Interviewer: The starting design is a 74-residue minibinder against chorismate mutase from Cyanophyceae.

Target: MKDIKYFRQEIDILDETLVKILVKRFDICRQVGIYKKKVGMPVMQPERVKAVKEKCAKLGEKHGINPDFLRQLYELIIFETCQLEEQLFQDFNIREKSATNSSKNGERDSLLVESMRQNSC

Starting binder: MLRVFILLLKQIAAKPNYSYAGVDFILHSVSEYFPHNPEIRRLVKRMFKYYKTDKREFKRLARRLIRILERMAQ

This is the structural model for those sequences.
């Protein structure tokens, strides 16, 4: 027989999965920002952002979730993506300046994610 | 949605150094949500003008936008 303990355990599993999916989403968006910087695309693409929010709202509606809730959720998710990417580039560039050196690199080594990790979605 | 905008604008206004991409995102969102409000449109236009060049003026404008949205919310 299912009781409250059973339902809480199921929700805990789902919450872990949800957080892991968000982590993957943030990582992919960070890589997109690096690509945009590399090829000179604009960091902020309002038409794409609008399309993502509406697509997710429609998907929610199709599956019985309030589309306005999904619009609000993705407003928060996309904003956090922009904030994290900007912060990570700042922190990484400071460390790299102090470590570098050197090879001056054109090469990237130190994980050069630095100059190519612009915020973007 | 008003409460989400207020939350995010307050986070931006509180930081010494805000993300330009974050500002771009929220200002476009506000503009899309209020396409026919002339006071908000003028304010957003000025915020775009200053967010990279004058942080003090940008934050003053952000606090003004927050007050407008708060009045609309209640």
């Amino acid at each position: 027989m299912k009781d409250i303990k059973y339902f809480r355990q199921e929700i805990d599993i789902l919450d872990e999965t949800l957080v892991k999916i968000l982590v993957k989403r943030f990582d992919i968006c960070r890589q997109v920002g690096i690509y945009k910087k590399k090829v000179g695309m604009p960091v902020m693409q309002p038409e794409r952002v609008k399309a993502v929010k509406e697509k997710c709202a429609k998907l929610g509606e199709k599956h019985g979730i309030n589309p306005d809730f999904l619009r609000q959720l993705y407003e928060l998710i996309i904003f956090e993506t922009c904030q994290l990417e900007e912060q990570l580039f700042q922190d990484f560039n400071i460390r790299e300046k102090s470590a570098t050196n050197s090879s001056k690199n054109g090469e990237r080594d130190s994980l050069l994610v630095e100059s190519m990790r612009q915020n973007s979605c | 949605m008003l409460r989400v905008f207020i939350l995010l604008l307050k986070q931006i206004a509180a930081k010494p150094n805000y993300s330009y991409a974050g500002v771009d995102f929220i200002l476009h969102s506000v503009s899309e949500y209020f396409p026919h409000n002339p006071e908000i449109r003028r304010l957003v236009k000025r915020m775009f003008k200053y967010y990279k060049t004058d942080k003090r003026e940008f934050k003053r404008l952000a606090r003004r936008l927050i007050r407008i949205l708060e009045r609309m919310a209640q």

How does it sit?

Designer: The structures, and the outcomes scored at their interfaces, are all computed rather than measured. The binder's Met1 and first helix, through Val4, Phe5, Leu8 and Ile12, lie along target Arg71, Gln72, Glu75, Leu76 and Phe79. On its second helix, Phe25 nestles among target Met44, Val49, Glu75, Ile78 and Phe79, while Ser29 hydrogen-bonds to target Lys53 and Glu75.

Interviewer: The first trial swaps binder Val4→Phe. The valine rests against target Gln72, Glu75 and Leu76. What happens?

Designer: Predicted binding is greatly reduced, and the binder can no longer be placed reliably. The ring is probably too bulky for that spot.

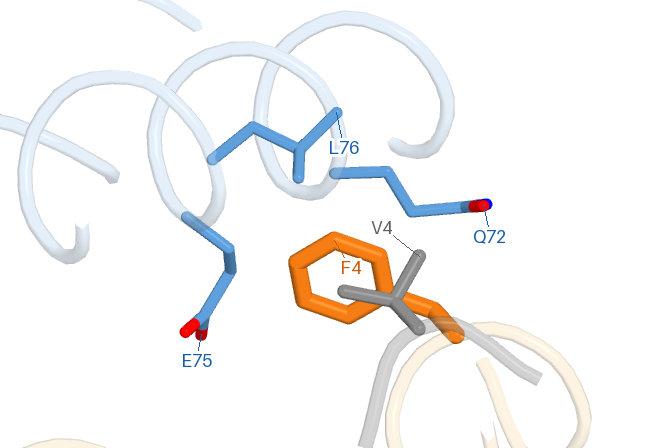
Val4→Phe, with the old side chain gray, the new one orange, and target Gln72, Glu75 and Leu76 blue. The close-ups each come from a single predicted structure, whose polar contacts are dashed; the text counts only contacts that most of the models share.

Interviewer: And Val4→His, against those same residues?

Designer: It is far inferior by the score, again with no dependable placement. Both results suggest that this site needs a compact side chain.

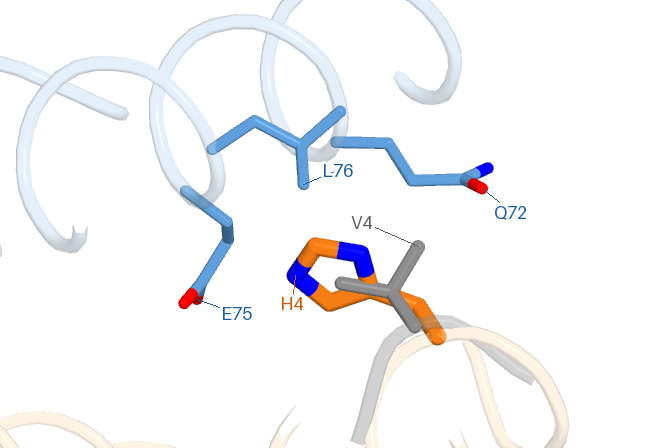
Val4→His beside target Gln72, Glu75 and Leu76.

Interviewer: On the binder's second helix, Ala21 touches target Cys82. What about Ala21→Val?

Designer: Predicted binding is essentially unchanged, so alanine stays. Valine adds contact with target Val43 and a backbone hydrogen bond to Glu86, apparently too little to matter.

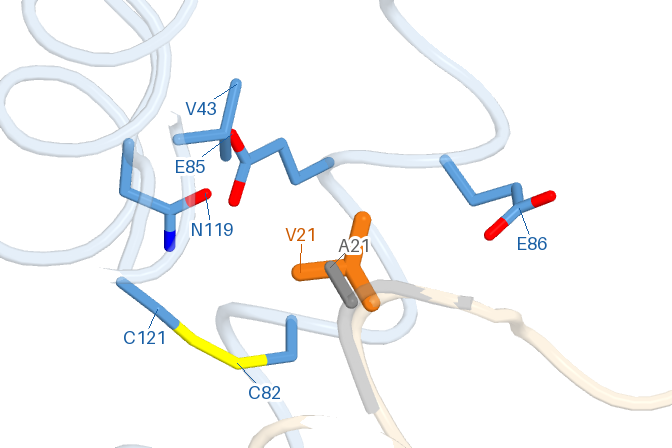
Ala21→Val with target Val43, Cys82 and Glu86.

Interviewer: Met1→Trp changes the binder's tip, which lies against target Arg71, Gln72 and Glu75.

Designer: The modelled interface deteriorates sharply, and the binding arrangement becomes uncertain. A rigid indole may not fit where flexible methionine does.

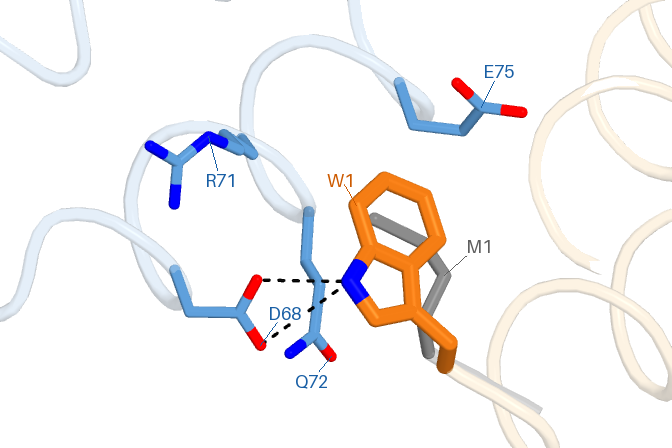
Met1→Trp near target Arg71, Gln72 and Glu75.

Interviewer: What about Ser19→Met? This loop serine hydrogen-bonds to the backbone of target Cys82 and touches Gln83 and Glu86.

Designer: It is about level by the score and isn't kept. Methionine extends to target Gln87 and Gln90, and binder Ala21 gains a backbone hydrogen bond to target Glu86. Losing the serine's hydrogen bond may offset those gains.

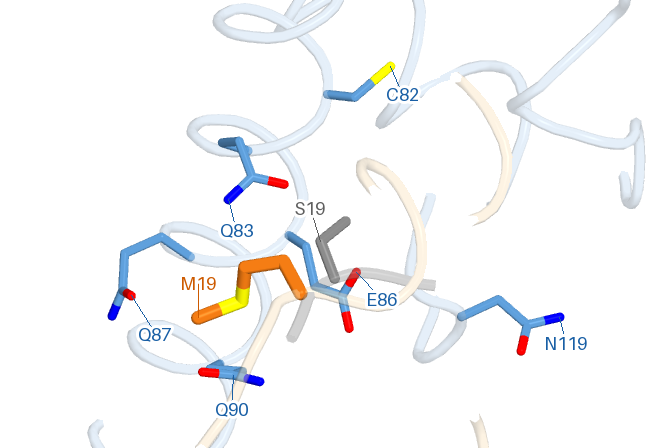
Ser19→Met among target Cys82, Gln83, Glu86, Gln87 and Gln90.

Interviewer: Ile26→Pro replaces a second-helix residue that only grazes target Glu75.

Designer: That design is predicted to bind much more weakly, with no trustworthy placement. Proline lacks the backbone hydrogen a helix needs, so it probably distorts the stretch carrying binder Phe25 and Ser29.

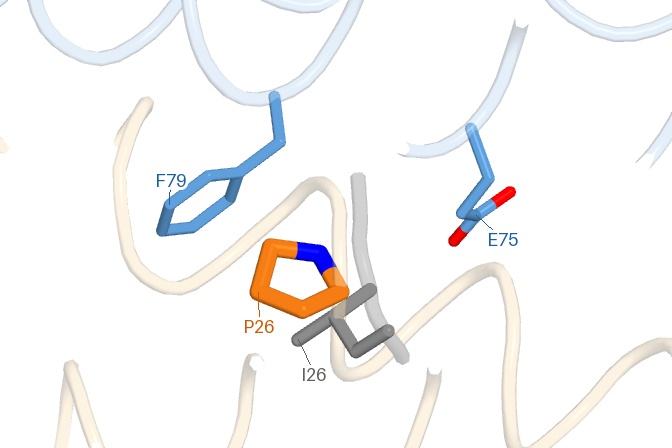
Ile26→Pro near target Glu75 and Phe79.

Interviewer: And His28→Tyr, where the histidine leans on target Met44 and Pro46?

Designer: Predicted binding hardly moves, so the starting design remains the current lead. Tyrosine keeps both partners, suggesting that either ring serves. Binder Glu32 gains a salt bridge to target Lys50, and binder Ala21 meets target Glu86, without evident benefit.

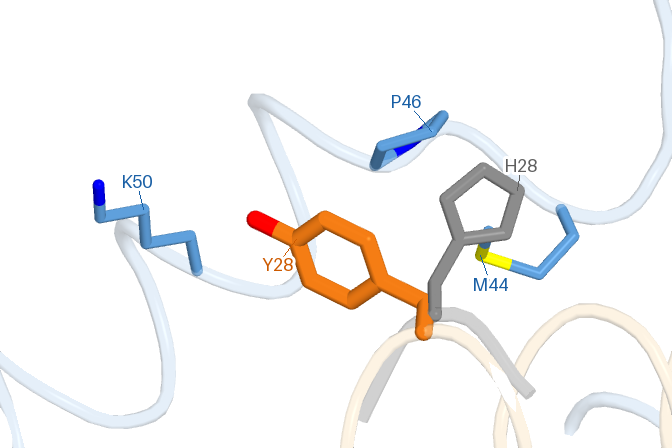
His28→Tyr with target Met44, Pro46 and Lys50.

Interviewer: Ala21→Leu returns to the alanine on target Cys82.

Designer: Predicted binding is improved, and this becomes the current lead. Leucine touches target Cys82, Glu85, Glu86, Phe89, Gln118 and Asn119, and its backbone hydrogen-bonds to Glu86. Binder Ser19 also gains a hydrogen bond to target Gln83. Leucine's longer hydrophobic side chain likely fills space that neither alanine nor valine can reach.

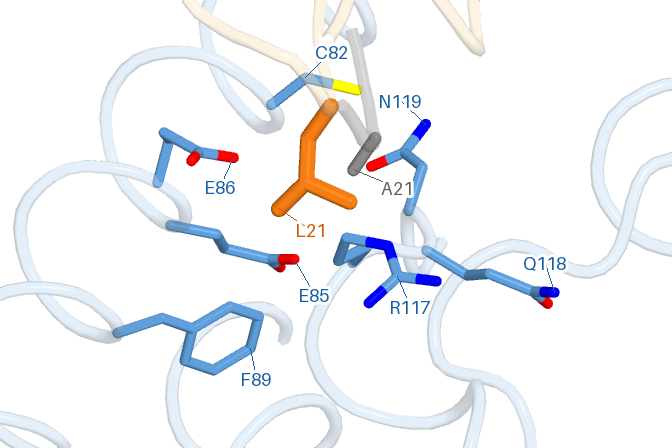
Ala21→Leu among target Cys82, Glu85, Glu86, Phe89, Gln118 and Asn119.

Interviewer: In the first helix, binder Phe5 lies against target Glu75. What does Phe5→Gly do?

Designer: It is far inferior to the current lead by the score. Glycine makes no lasting contact, and binder Met1 loses target Arg71 and Gln72. Removing the side chain and making the backbone more flexible may loosen this end of the helix.

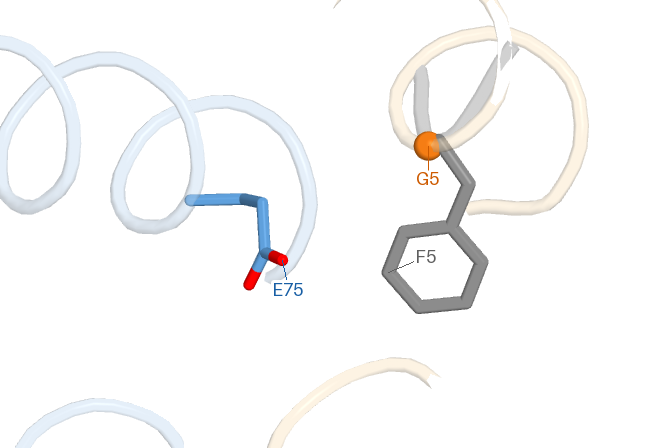
Phe5→Gly beside target Glu75.

Interviewer: Lys52→Glu reverses a charge in a binder loop with no stable target contact.

Designer: Predicted binding stays about the same, and lysine remains. Glutamate finds no steady partner either, which probably explains the indifference.

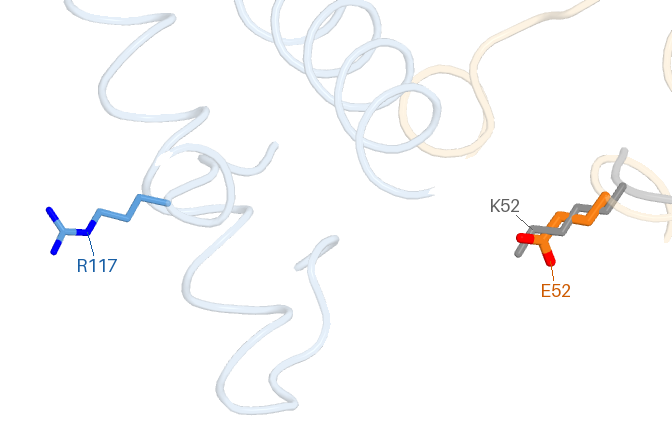
Lys52→Glu with target Arg117.

Interviewer: What about Gly22→Ala? This second-helix glycine just brushes target Phe79, Cys82 and Gln83.

Designer: The modelled interface improves, and Ala22 joins Leu21 in the current lead. The new methyl group sits against target Phe79 and Gln83. Binder Leu21 now reaches target Met44, though binder Ser19 loses its hydrogen bond to Gln83. Alanine plausibly fills a small gap while steadying the helix.

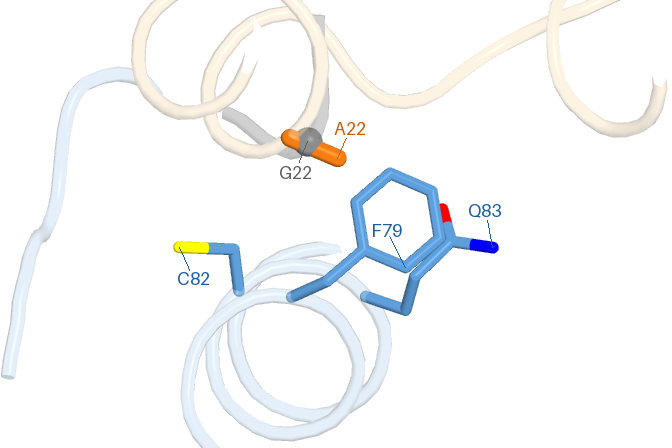
Gly22→Ala with target Phe79, Cys82 and Gln83.

Interviewer: Ser31→Ala is farther along that helix, at a serine with no regular target partner.

Designer: The score is much the same, so the swap isn't carried forward. Alanine also stays clear of the target, suggesting that favoring a helix is not enough here.

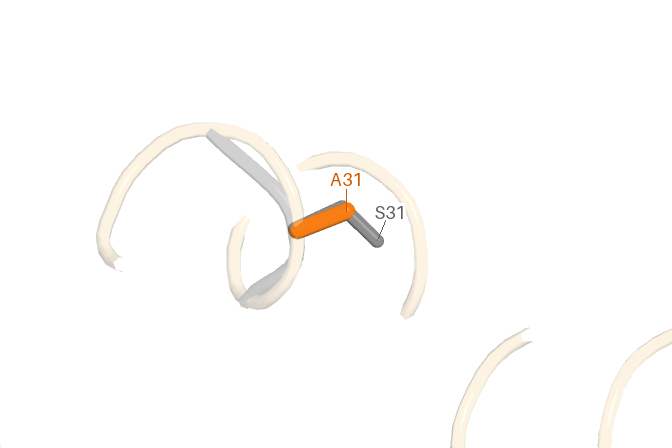
Ser31→Ala, with no target residue close enough to draw.

Interviewer: And Tyr20→Gly, where the tyrosine only skims target Glu86?

Designer: Predicted binding is effectively unchanged, and tyrosine stays. Glycine skims the same residue, so the ring seems to contribute little to the interface.

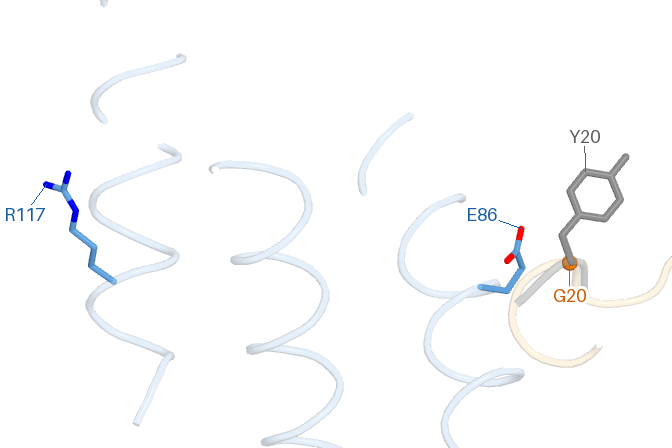
Tyr20→Gly near target Glu86 and Arg117.

Interviewer: Ala13→Glu puts a charge on the first helix, where the alanine has no consistent target contact.

Designer: The modelled interface holds steady, and the current lead stands. Glutamate doesn't engage the target either, and presumably faces solvent.

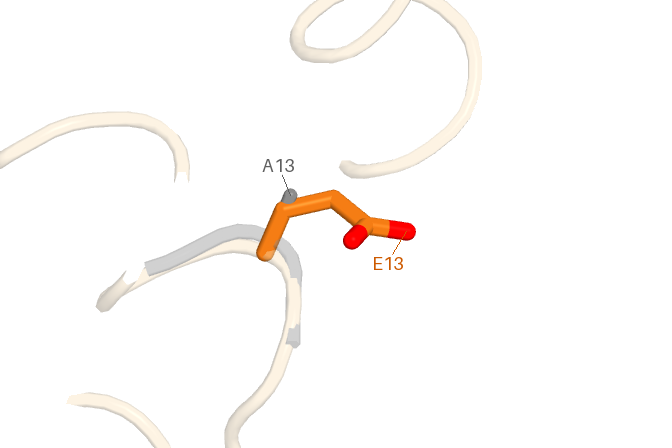
Ala13→Glu, with no target residue near enough to show.

Interviewer: Phe5→Met revisits the ring resting on target Glu75.

Designer: The two are roughly tied by the score, so phenylalanine is retained. Methionine makes only glancing contact with Glu75, but its long, helix-friendly side chain may support this region as well as the ring does.

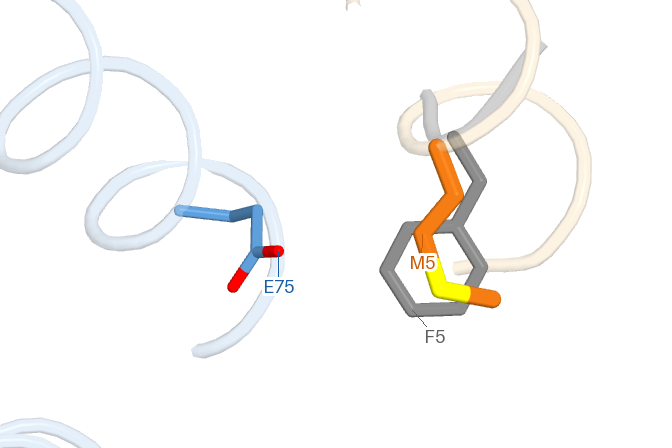
Phe5→Met beside target Glu75.

Interviewer: How does Phe5→Val compare, at that same contact?

Designer: It is predicted to bind more weakly than the current lead. Valine grazes target Glu75 just as methionine does, so contacts don't explain the difference. Its short, branched shape may support the helix less well.

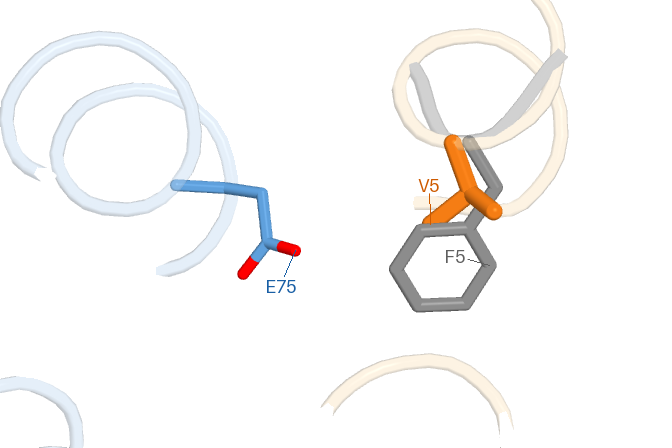
Phe5→Val beside target Glu75.

Interviewer: And Ala22→Ile, where the methyl meets target Phe79 and Gln83?

Designer: Predicted binding is greatly reduced. Isoleucine touches both of those and target Cys82, while binder Ser19 gains a hydrogen bond to target Glu86. Target Phe79 picks up binder Ile26 but loses binder Ile12. The extra bulk probably crowds a gap suited to a methyl and shifts the first helix.

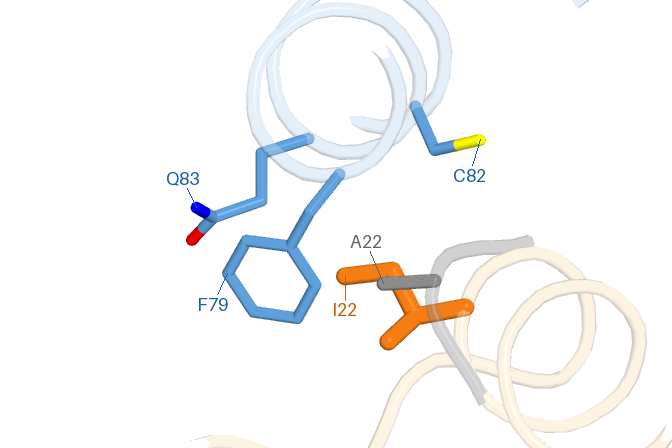
Ala22→Ile with target Phe79, Cys82 and Gln83.

Interviewer: Which design comes out best overall?

Designer: The one carrying Ala21→Leu/Gly22→Ala. It is far superior to the start by the score, and its interface is predicted with confidence.

Final binder: MLRVFILLLKQIAAKPNYSYLAVDFILHSVSEYFPHNPEIRRLVKRMFKYYKTDKREFKRLARRLIRILERMAQ

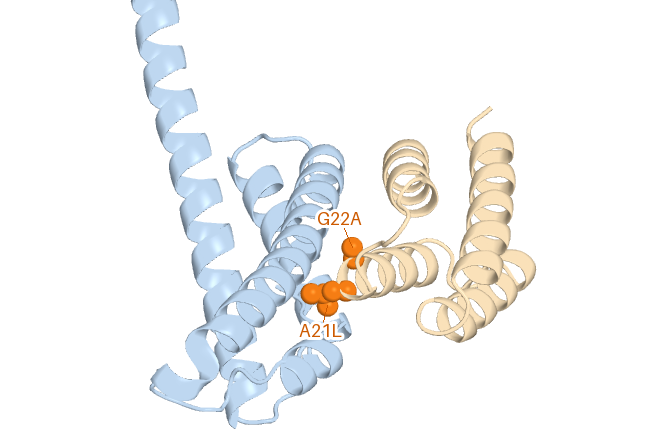
The whole final complex, with the target pale blue, the binder pale orange, and the Ala21→Leu/Gly22→Ala side chains as orange spheres.

Interviewer: So what does this target want from a binder?

Designer: The predictions favor a closely fitted, largely hydrophobic face along the target helix from Arg71 to Glu86. Binder position 21 benefits from leucine's reach, in the final design to target Met44, Cys82, Glu85, Gln118 and Asn119. Position 22 does best with alanine against target Phe79 and Gln83. At the binder's amino end, they favor flexible methionine at 1, compact valine at 4, and phenylalanine or methionine at 5.

Binder Leu8, Ile12 and Phe25 supply hydrophobic contact around target Phe79, and binder Ser29 hydrogen-bonds to target Lys53 and Glu75, though no trial tests those positions. The swaps at binder positions 13, 19, 20, 28, 31 and 52 make little difference. The predictions argue against tryptophan at 1, rings at 4, glycine or valine at 5, isoleucine's bulk at 22, and proline within the helix at 26.